Nanobody edits against a thioredoxin-like protein from Sharpea

The surface this nanobody covers is a short helix and the loops on either side of it, on a thioredoxin-like fold domain-containing protein from Sharpea. One loop presents a neighbouring glutamate and arginine, and the other a run of tyrosines. All structures and rankings here are computed predictions from a modelled interface, and none is a measurement.

Target sequence: MKKITWFYMNGCPYCRNGEKAFDEILKEHPEYKAIPISKVDERKEVAFANAHDYYYVPTLYLDEEKAYECSPQDHFDDIKQHFEEVLKKAFE

Starting nanobody: QLQLVESGGGLVQAGGSMRLSCAASRNIINMRMGWHRQAPGKQRELVAKIFGEYKYYADSVKGRFTISRDNTKNTVYLQMNSLKVEDTAVYYCAARDFDTGDAYWGQGTQVTVSS

A model of the two together, with the target as the first chain:
């Protein structure tokens, strides 16, 4: 399984949608709990987060490659679809 | 609620230097500030970003570009040295407010590097 690095910020509506989407996906796919996930608060891990090539949150990396960066146009269903694609790839 | 105004763009010969400025309408101390660029027919890309003392540069500009900020003037700078024709783009200032999570963009400034 590949490792997911998940950049986020508390108080961001897109990040709340990402959390909700993640919870829903894990209910639908309990086997994805085995995926190693490192959640990174970009305001607490400033040096680490700032060293990565992203601008918006939530952003997901598969190992060392950016797999999804949220767009301002992404609604809940868009965010959930992308999260599910990343989790599937990590699990395979 | 936050306005960003870029200046300093224009025409420059390859190998030359240019400094872009981004004036913010309010305090930027708790914001991640950045410069993005969009060349004709290409997608907008991150060039550099800064929060506090932490800086990031795209590989294509490392060693040539320097981002800096002056919090007392609410201004962010991009010093561009050893300019190449491929640096030709509209350069946008951007901000992420770490208190609210909001994102802001400037209107952009054209940089044209002639051979």
């Amino acid at each position: 399984m590949k490792k997911i690095t998940w950049f986020y910020m508390n108080g961001c509506p897109y990040c709340r949608n990402g959390e909700k989407a993640f919870d829903e996906i894990l209910k639908e796919h309990p086997e994805y709990k085995a995926i190693p996930i490192s959640k990174v608060d970009e305001r607490k891990e400033v040096a680490f987060a700032n060293a990565h090539d992203y601008y918006y949150v939530p952003t997901l990396y598969l190992d060392e490659e950016k797999a999804y960066e949220c767009s301002p146009q992404d609604h809940f269903d868009d965010i959930k679809q992308h999260f599910e694609e990343v989790l599937k790839k990590a699990f395979e | 609620q936050l306005q960003l105004v870029e200046s300093g763009g224009g025409l420059v010969q390859a190998g030359g230097s240019m400094r872009l400025s981004c004036a913010a309408s309010r305090n930027i101390i708790n914001m991640r500030m950045g410069w993005h660029r969009q060349a004709p027919g290409k997608q907008r890309e991150l060039v550099a970003k800064i929060f506090g003392e932490y800086k990031y540069y795209a590989d294509s500009v490392k060693g040539r570009f320097t981002i800096s900020r002056d919090n007392t003037k609410n201004t962010v700078y991009l010093q561009m040295n050893s300019l190449k024709v491929e640096d030709t783009a509209v350069y946008y200032c951007a901000a992420r407010d770490f208190d609210t999570g909001d994102a802001y963009w400037g209107q952009g400034t054209q940089v044209t590097v002639s051979s």

Numbering is sequential along each chain, with no antibody scheme. Each step edits the working design, meaning the highest-ranked nanobody so far.

Step 1 puts isoleucine in place of Tyr54 in CDR2 and tryptophan in place of Ala95 in CDR3. The tyrosine lies against target Val46, Ala47 and Asn50, and the alanine's backbone hydrogen-bonds to target Tyr55. The variant ranks lower and is dropped. Its binding position is uncertain, so contacts cannot say which edit is responsible.

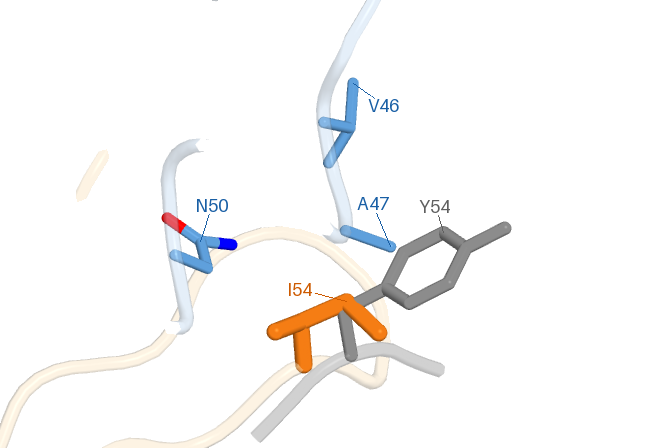
Isoleucine (orange) in place of binder Tyr54 (gray), with target Val46, Ala47 and Asn50 in blue. Only one of the repeated predictions is pictured each time, with dashes for its possible hydrogen bonds; a bond that most other predictions lack is treated as absent in the text.

Step 2 puts leucine in place of Arg32 in CDR1, which forms a salt bridge with target Glu42 and a hydrogen bond to target Tyr54. This ranks far higher and becomes the working design. The leucine rests against target Tyr55 and makes a backbone hydrogen bond to it. Binder Ala94 gains a backbone bond to the same tyrosine, while binder Trp105 loses its packing there. A compact hydrophobic neighbour probably seats that ring better than a long charged one.

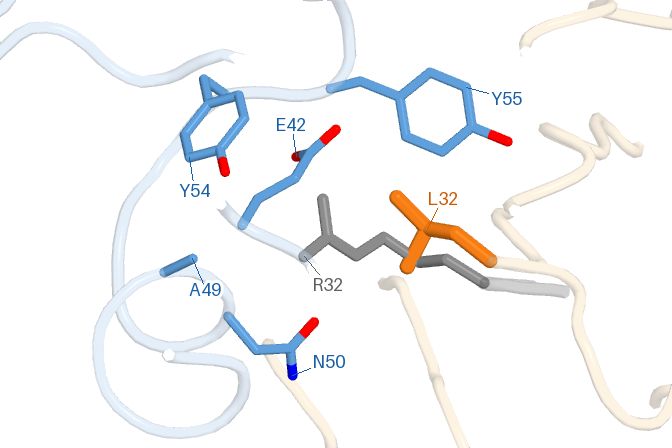
Leucine in place of binder Arg32, with target Glu42, Tyr54 and Tyr55.

Step 3 combines alanine in place of Lys55 with methionine in place of Arg96. The CDR2 lysine only grazes target Asn50. The CDR3 arginine pairs with target Glu42, lies along target Tyr55 and hydrogen-bonds to its backbone. The pair ranks far lower, with no dependable bound structure. Methionine cannot supply the arginine's charge or side-chain hydrogen bonds, a plausible cause, though the edits are not separated.

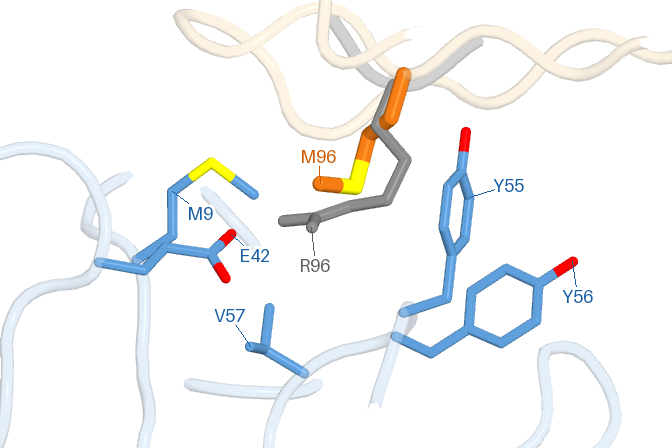
Methionine in place of binder Arg96, with target Glu42, Tyr55 and Tyr56.

Step 4 has asparagine in place of Tyr56 and leucine in place of Ala95. This CDR2 tyrosine covers target Ala51, His52 and Asp53, and the alanine bonds through its backbone to target Tyr55. The result ranks far lower and cannot be placed reliably on the target. Lost ring surface or crowding at position 95 could each account for it.

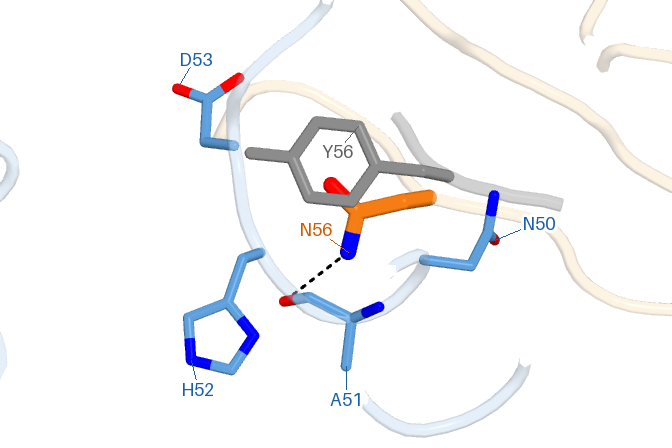
Asparagine in place of binder Tyr56, with target Ala51, His52 and Asp53.

Step 5 tries leucine in place of Tyr54, against the target helix, and arginine in place of Phe98. That CDR3 phenylalanine leans on target Glu42 and Arg43, with a backbone hydrogen bond to the latter. Together they rank lower. Leucine keeps the helix contacts, while the arginine trades the phenylalanine's contacts for a salt bridge to Glu42. Repulsion from target Arg43 may contribute, as may the smaller side chain at 54.

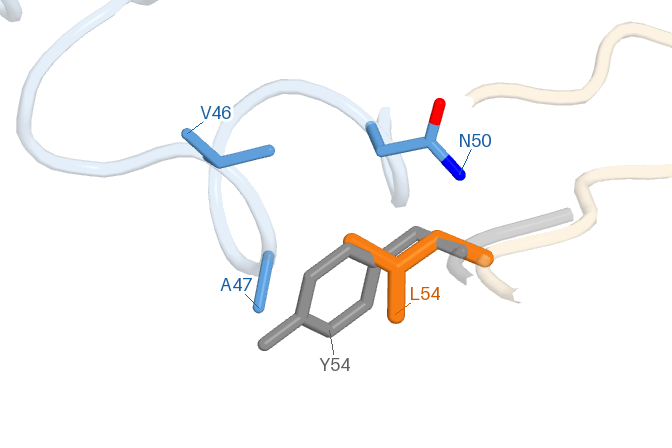
Leucine in place of binder Tyr54, with target Val46, Ala47 and Asn50.

Step 6 puts tyrosine in place of Phe98, the ring against target Glu42 and Arg43. The ranking is essentially unchanged, and phenylalanine stays. Tyrosine makes the same contacts, which suggests its hydroxyl adds little.

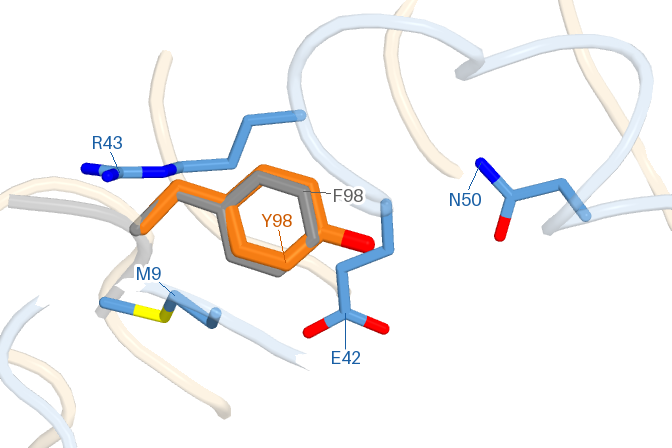
Tyrosine in place of binder Phe98, with target Met9, Glu42 and Arg43.

Step 7 puts threonine in place of both Tyr56, which covers target Ala51 through Asp53, and Arg96, which links target Glu42 and Tyr55. The design ranks far lower, and its docking is unresolved. Threonine is probably too short to do either job, but the cost cannot be divided between the sites.

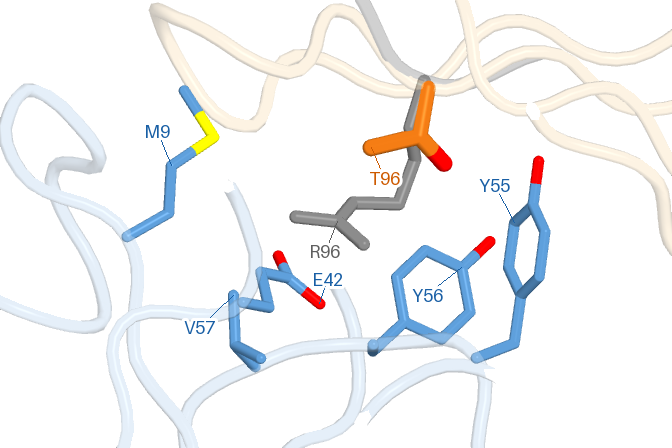
Threonine in place of binder Arg96, overlaid on the working design's pose, with target Glu42 and Tyr55.

Step 8 pairs glutamate in place of Tyr54 with arginine in place of Thr100. The tyrosine sits on the target helix, and the CDR3 threonine just brushes target Met9 and Gly11. This variant ranks far lower and yields no trustworthy contacts. A charge beside nonpolar target Val46 and Ala47 could be costly, as could the arginine's bulk.

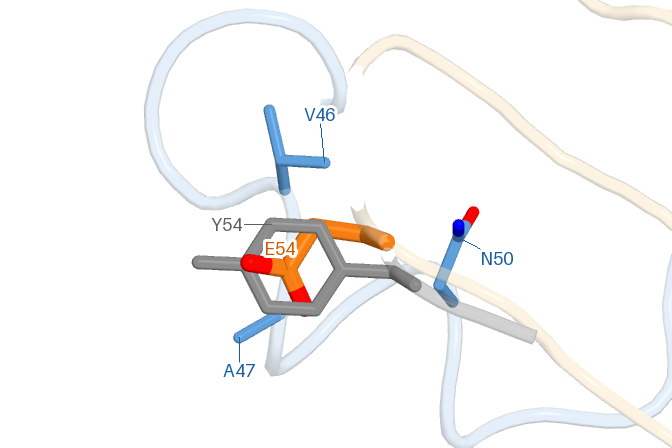
Glutamate in place of binder Tyr54, with target Val46, Ala47 and Asn50.

Step 9 is valine in place of Arg96, the partner of target Glu42 and Tyr55. On its own, this edit ranks far lower and leaves the complex poorly defined. Position 96 therefore matters by itself, probably because arginine combines reach, charge and hydrogen-bond donors.

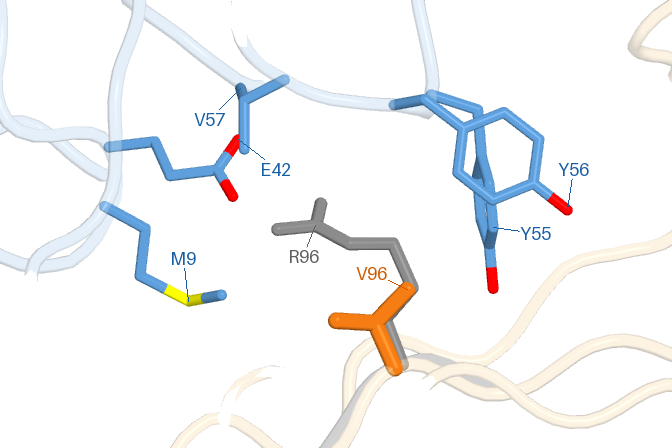
Valine in place of binder Arg96, with target Glu42, Tyr55 and Tyr56.

Step 10 introduces glutamate in place of Ala103, a CDR3 residue in light contact with target Tyr56. It ranks far lower, with no clear binding arrangement. There may be too little room beside that ring for a larger, charged group that needs to stay hydrated.

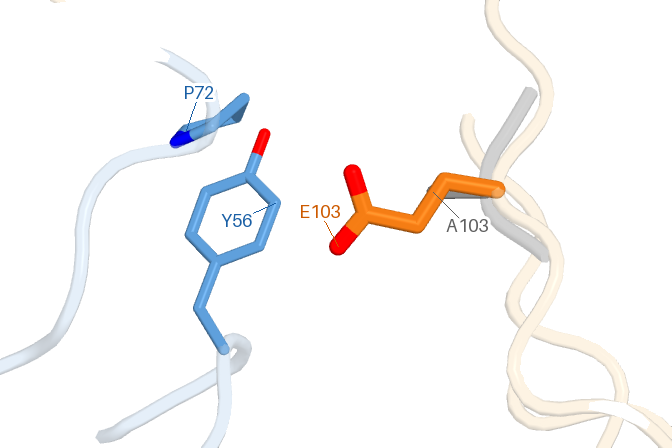
Glutamate in place of binder Ala103, with target Tyr56 and Pro72.

Step 11 has asparagine in place of Arg96 and valine in place of Phe98. Between them, the old residues hold target Glu42, Arg43 and Tyr55. The combination ranks far lower, and the model cannot position it with confidence. That fits the other losses of Arg96 and says little about the valine.

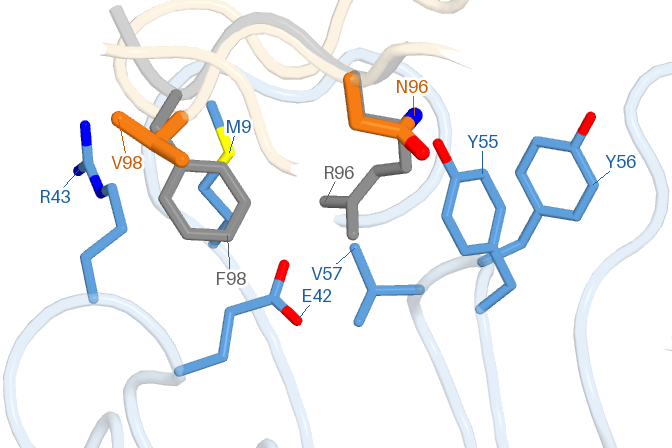
Asparagine in place of binder Arg96 and valine in place of Phe98, overlaid on the working design's pose, with target Glu42, Arg43 and Tyr55.

Step 12 puts glutamine in place of Tyr54, which spans target Val46, Ala47 and Asn50. The variant ranks lower. Glutamine keeps the Ala47 and Asn50 contacts, including a backbone hydrogen bond to Asn50, but loses Val46. The broad ring likely covers this partly nonpolar helix face better.

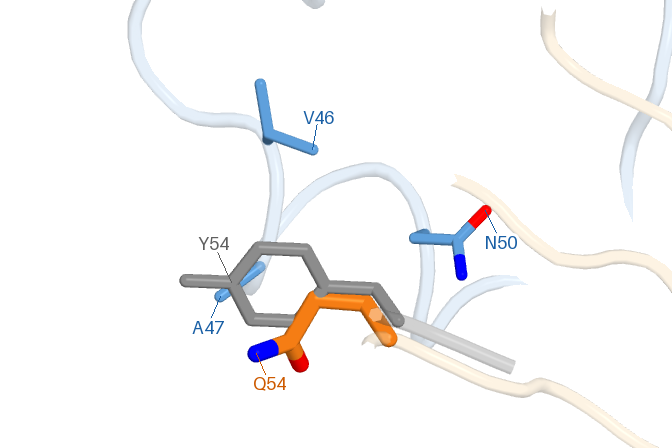
Glutamine in place of binder Tyr54, with target Val46, Ala47 and Asn50.

Step 13 tries tryptophan in place of Phe98, beside target Glu42 and Arg43. This ranks far lower, without a reliable structure to inspect. Since tyrosine is tolerated here, the wider double ring may simply not fit.

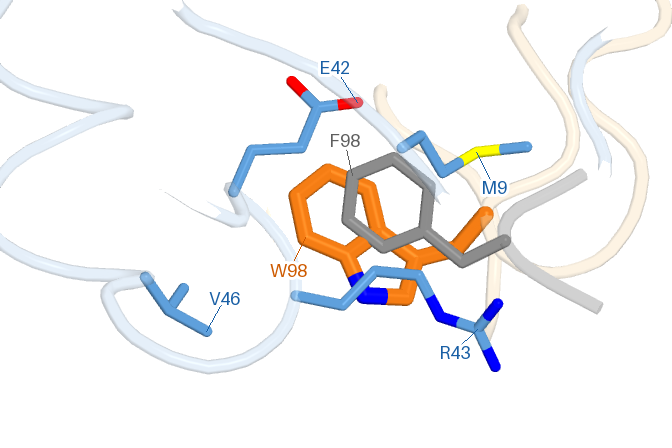
Tryptophan in place of binder Phe98, with target Glu42, Arg43 and Val46.

Step 14 tries histidine in place of Phe98, against the same target pair. The design ranks lower. Histidine still touches target Arg43 but loses the backbone bond to it and the packing on target Glu42. Binder Asp99 picks up a backbone bond to Arg43, apparently too little to compensate for a smaller, more polar ring.

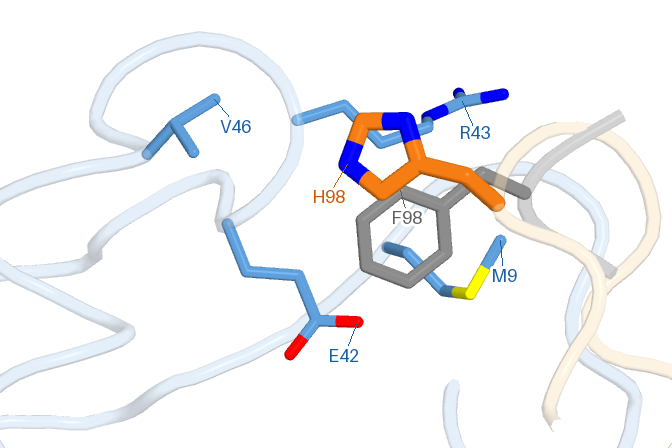
Histidine in place of binder Phe98, with target Glu42, Arg43 and Val46.

Step 15 combines tyrosine in place of Met31, a CDR1 residue with no consistent target contact, and methionine in place of Phe98, on target Glu42 and Arg43. The pair ranks far higher, and both edits join Leu32 in the working design. Met98 keeps the Glu42 packing and the backbone bond to Arg43. Binder Asp99 gains a salt bridge to target Arg43, and binder Ala103 settles against target Tyr56. A flexible methionine may leave room for that charge pair, while Tyr31, also without a lasting target contact, could shape the loops indirectly. Neither edit is tested alone, so neither gets the credit.

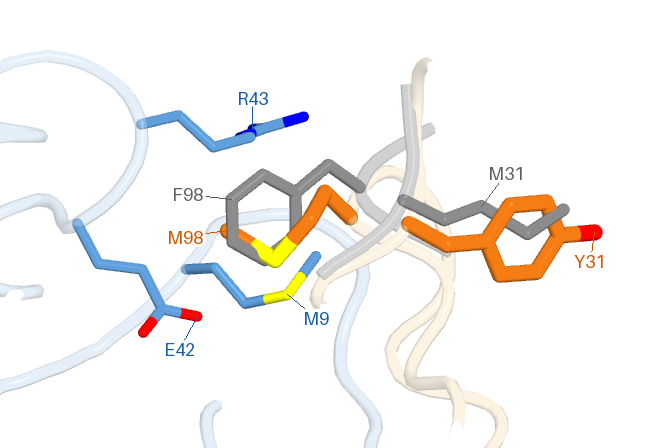
Methionine in place of binder Phe98 and tyrosine in place of Met31, with target Met9, Glu42 and Arg43.

Step 16 puts leucine in place of Gly52, a CDR2 residue that makes no regular contact with the target. It ranks higher and is kept. The leucine only just reaches target Val46, which hardly explains the gain, though it might steady the loop.

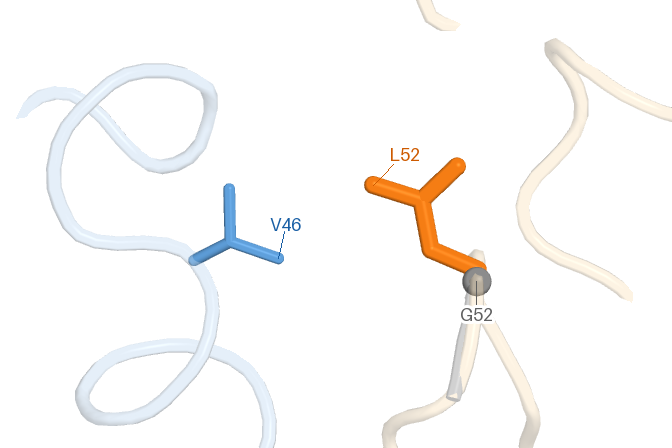
Leucine in place of binder Gly52, with target Val46.

The best design overall carries Tyr31, Leu32, Leu52 and Met98. It ranks far higher than the start, and its interface is predicted with confidence.

Final nanobody: QLQLVESGGGLVQAGGSMRLSCAASRNIINYLMGWHRQAPGKQRELVAKIFLEYKYYADSVKGRFTISRDNTKNTVYLQMNSLKVEDTAVYYCAARDMDTGDAYWGQGTQVTVSS

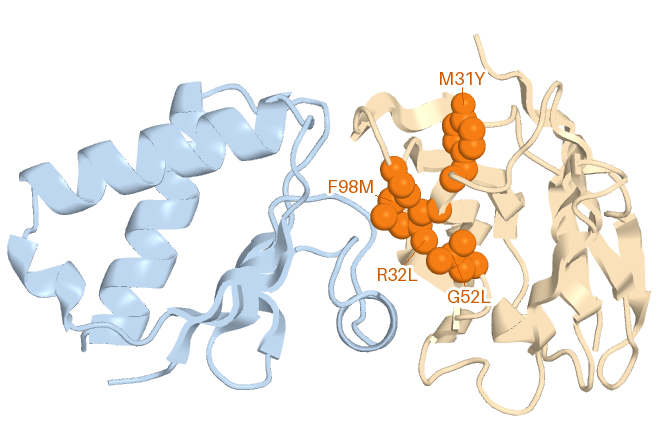
The final complex, with the target in pale blue, the binder in pale orange and side chains that differ from the start as orange spheres.

The predictions favor a binder that surrounds target Tyr55, using leucine at 32, framework His36 and the backbones of Ala94 and Ala95. They favor arginine at binder 96 to link that tyrosine with target Glu42, and every variant lacking it ranks far lower. Along the target helix and the following loop, they favor keeping the binder's aromatic Tyr54 and probably Tyr56, which is only edited in pairs. Binder Lys49, Phe51 and Trp105 also carry contacts but are never varied.

At binder 98, the predictions accept phenylalanine or tyrosine and prefer methionine together with Tyr31, with Asp99 pairing with target Arg43. They also prefer leucine to glycine at binder 52. The binder edits they argue against are tryptophan or histidine at 98, glutamine at 54 and glutamate in place of the small Ala103. Nor do they reward a salt bridge for its own sake: arginine at binder 32 reaches target Glu42, yet leucine against target Tyr55 ranks far higher.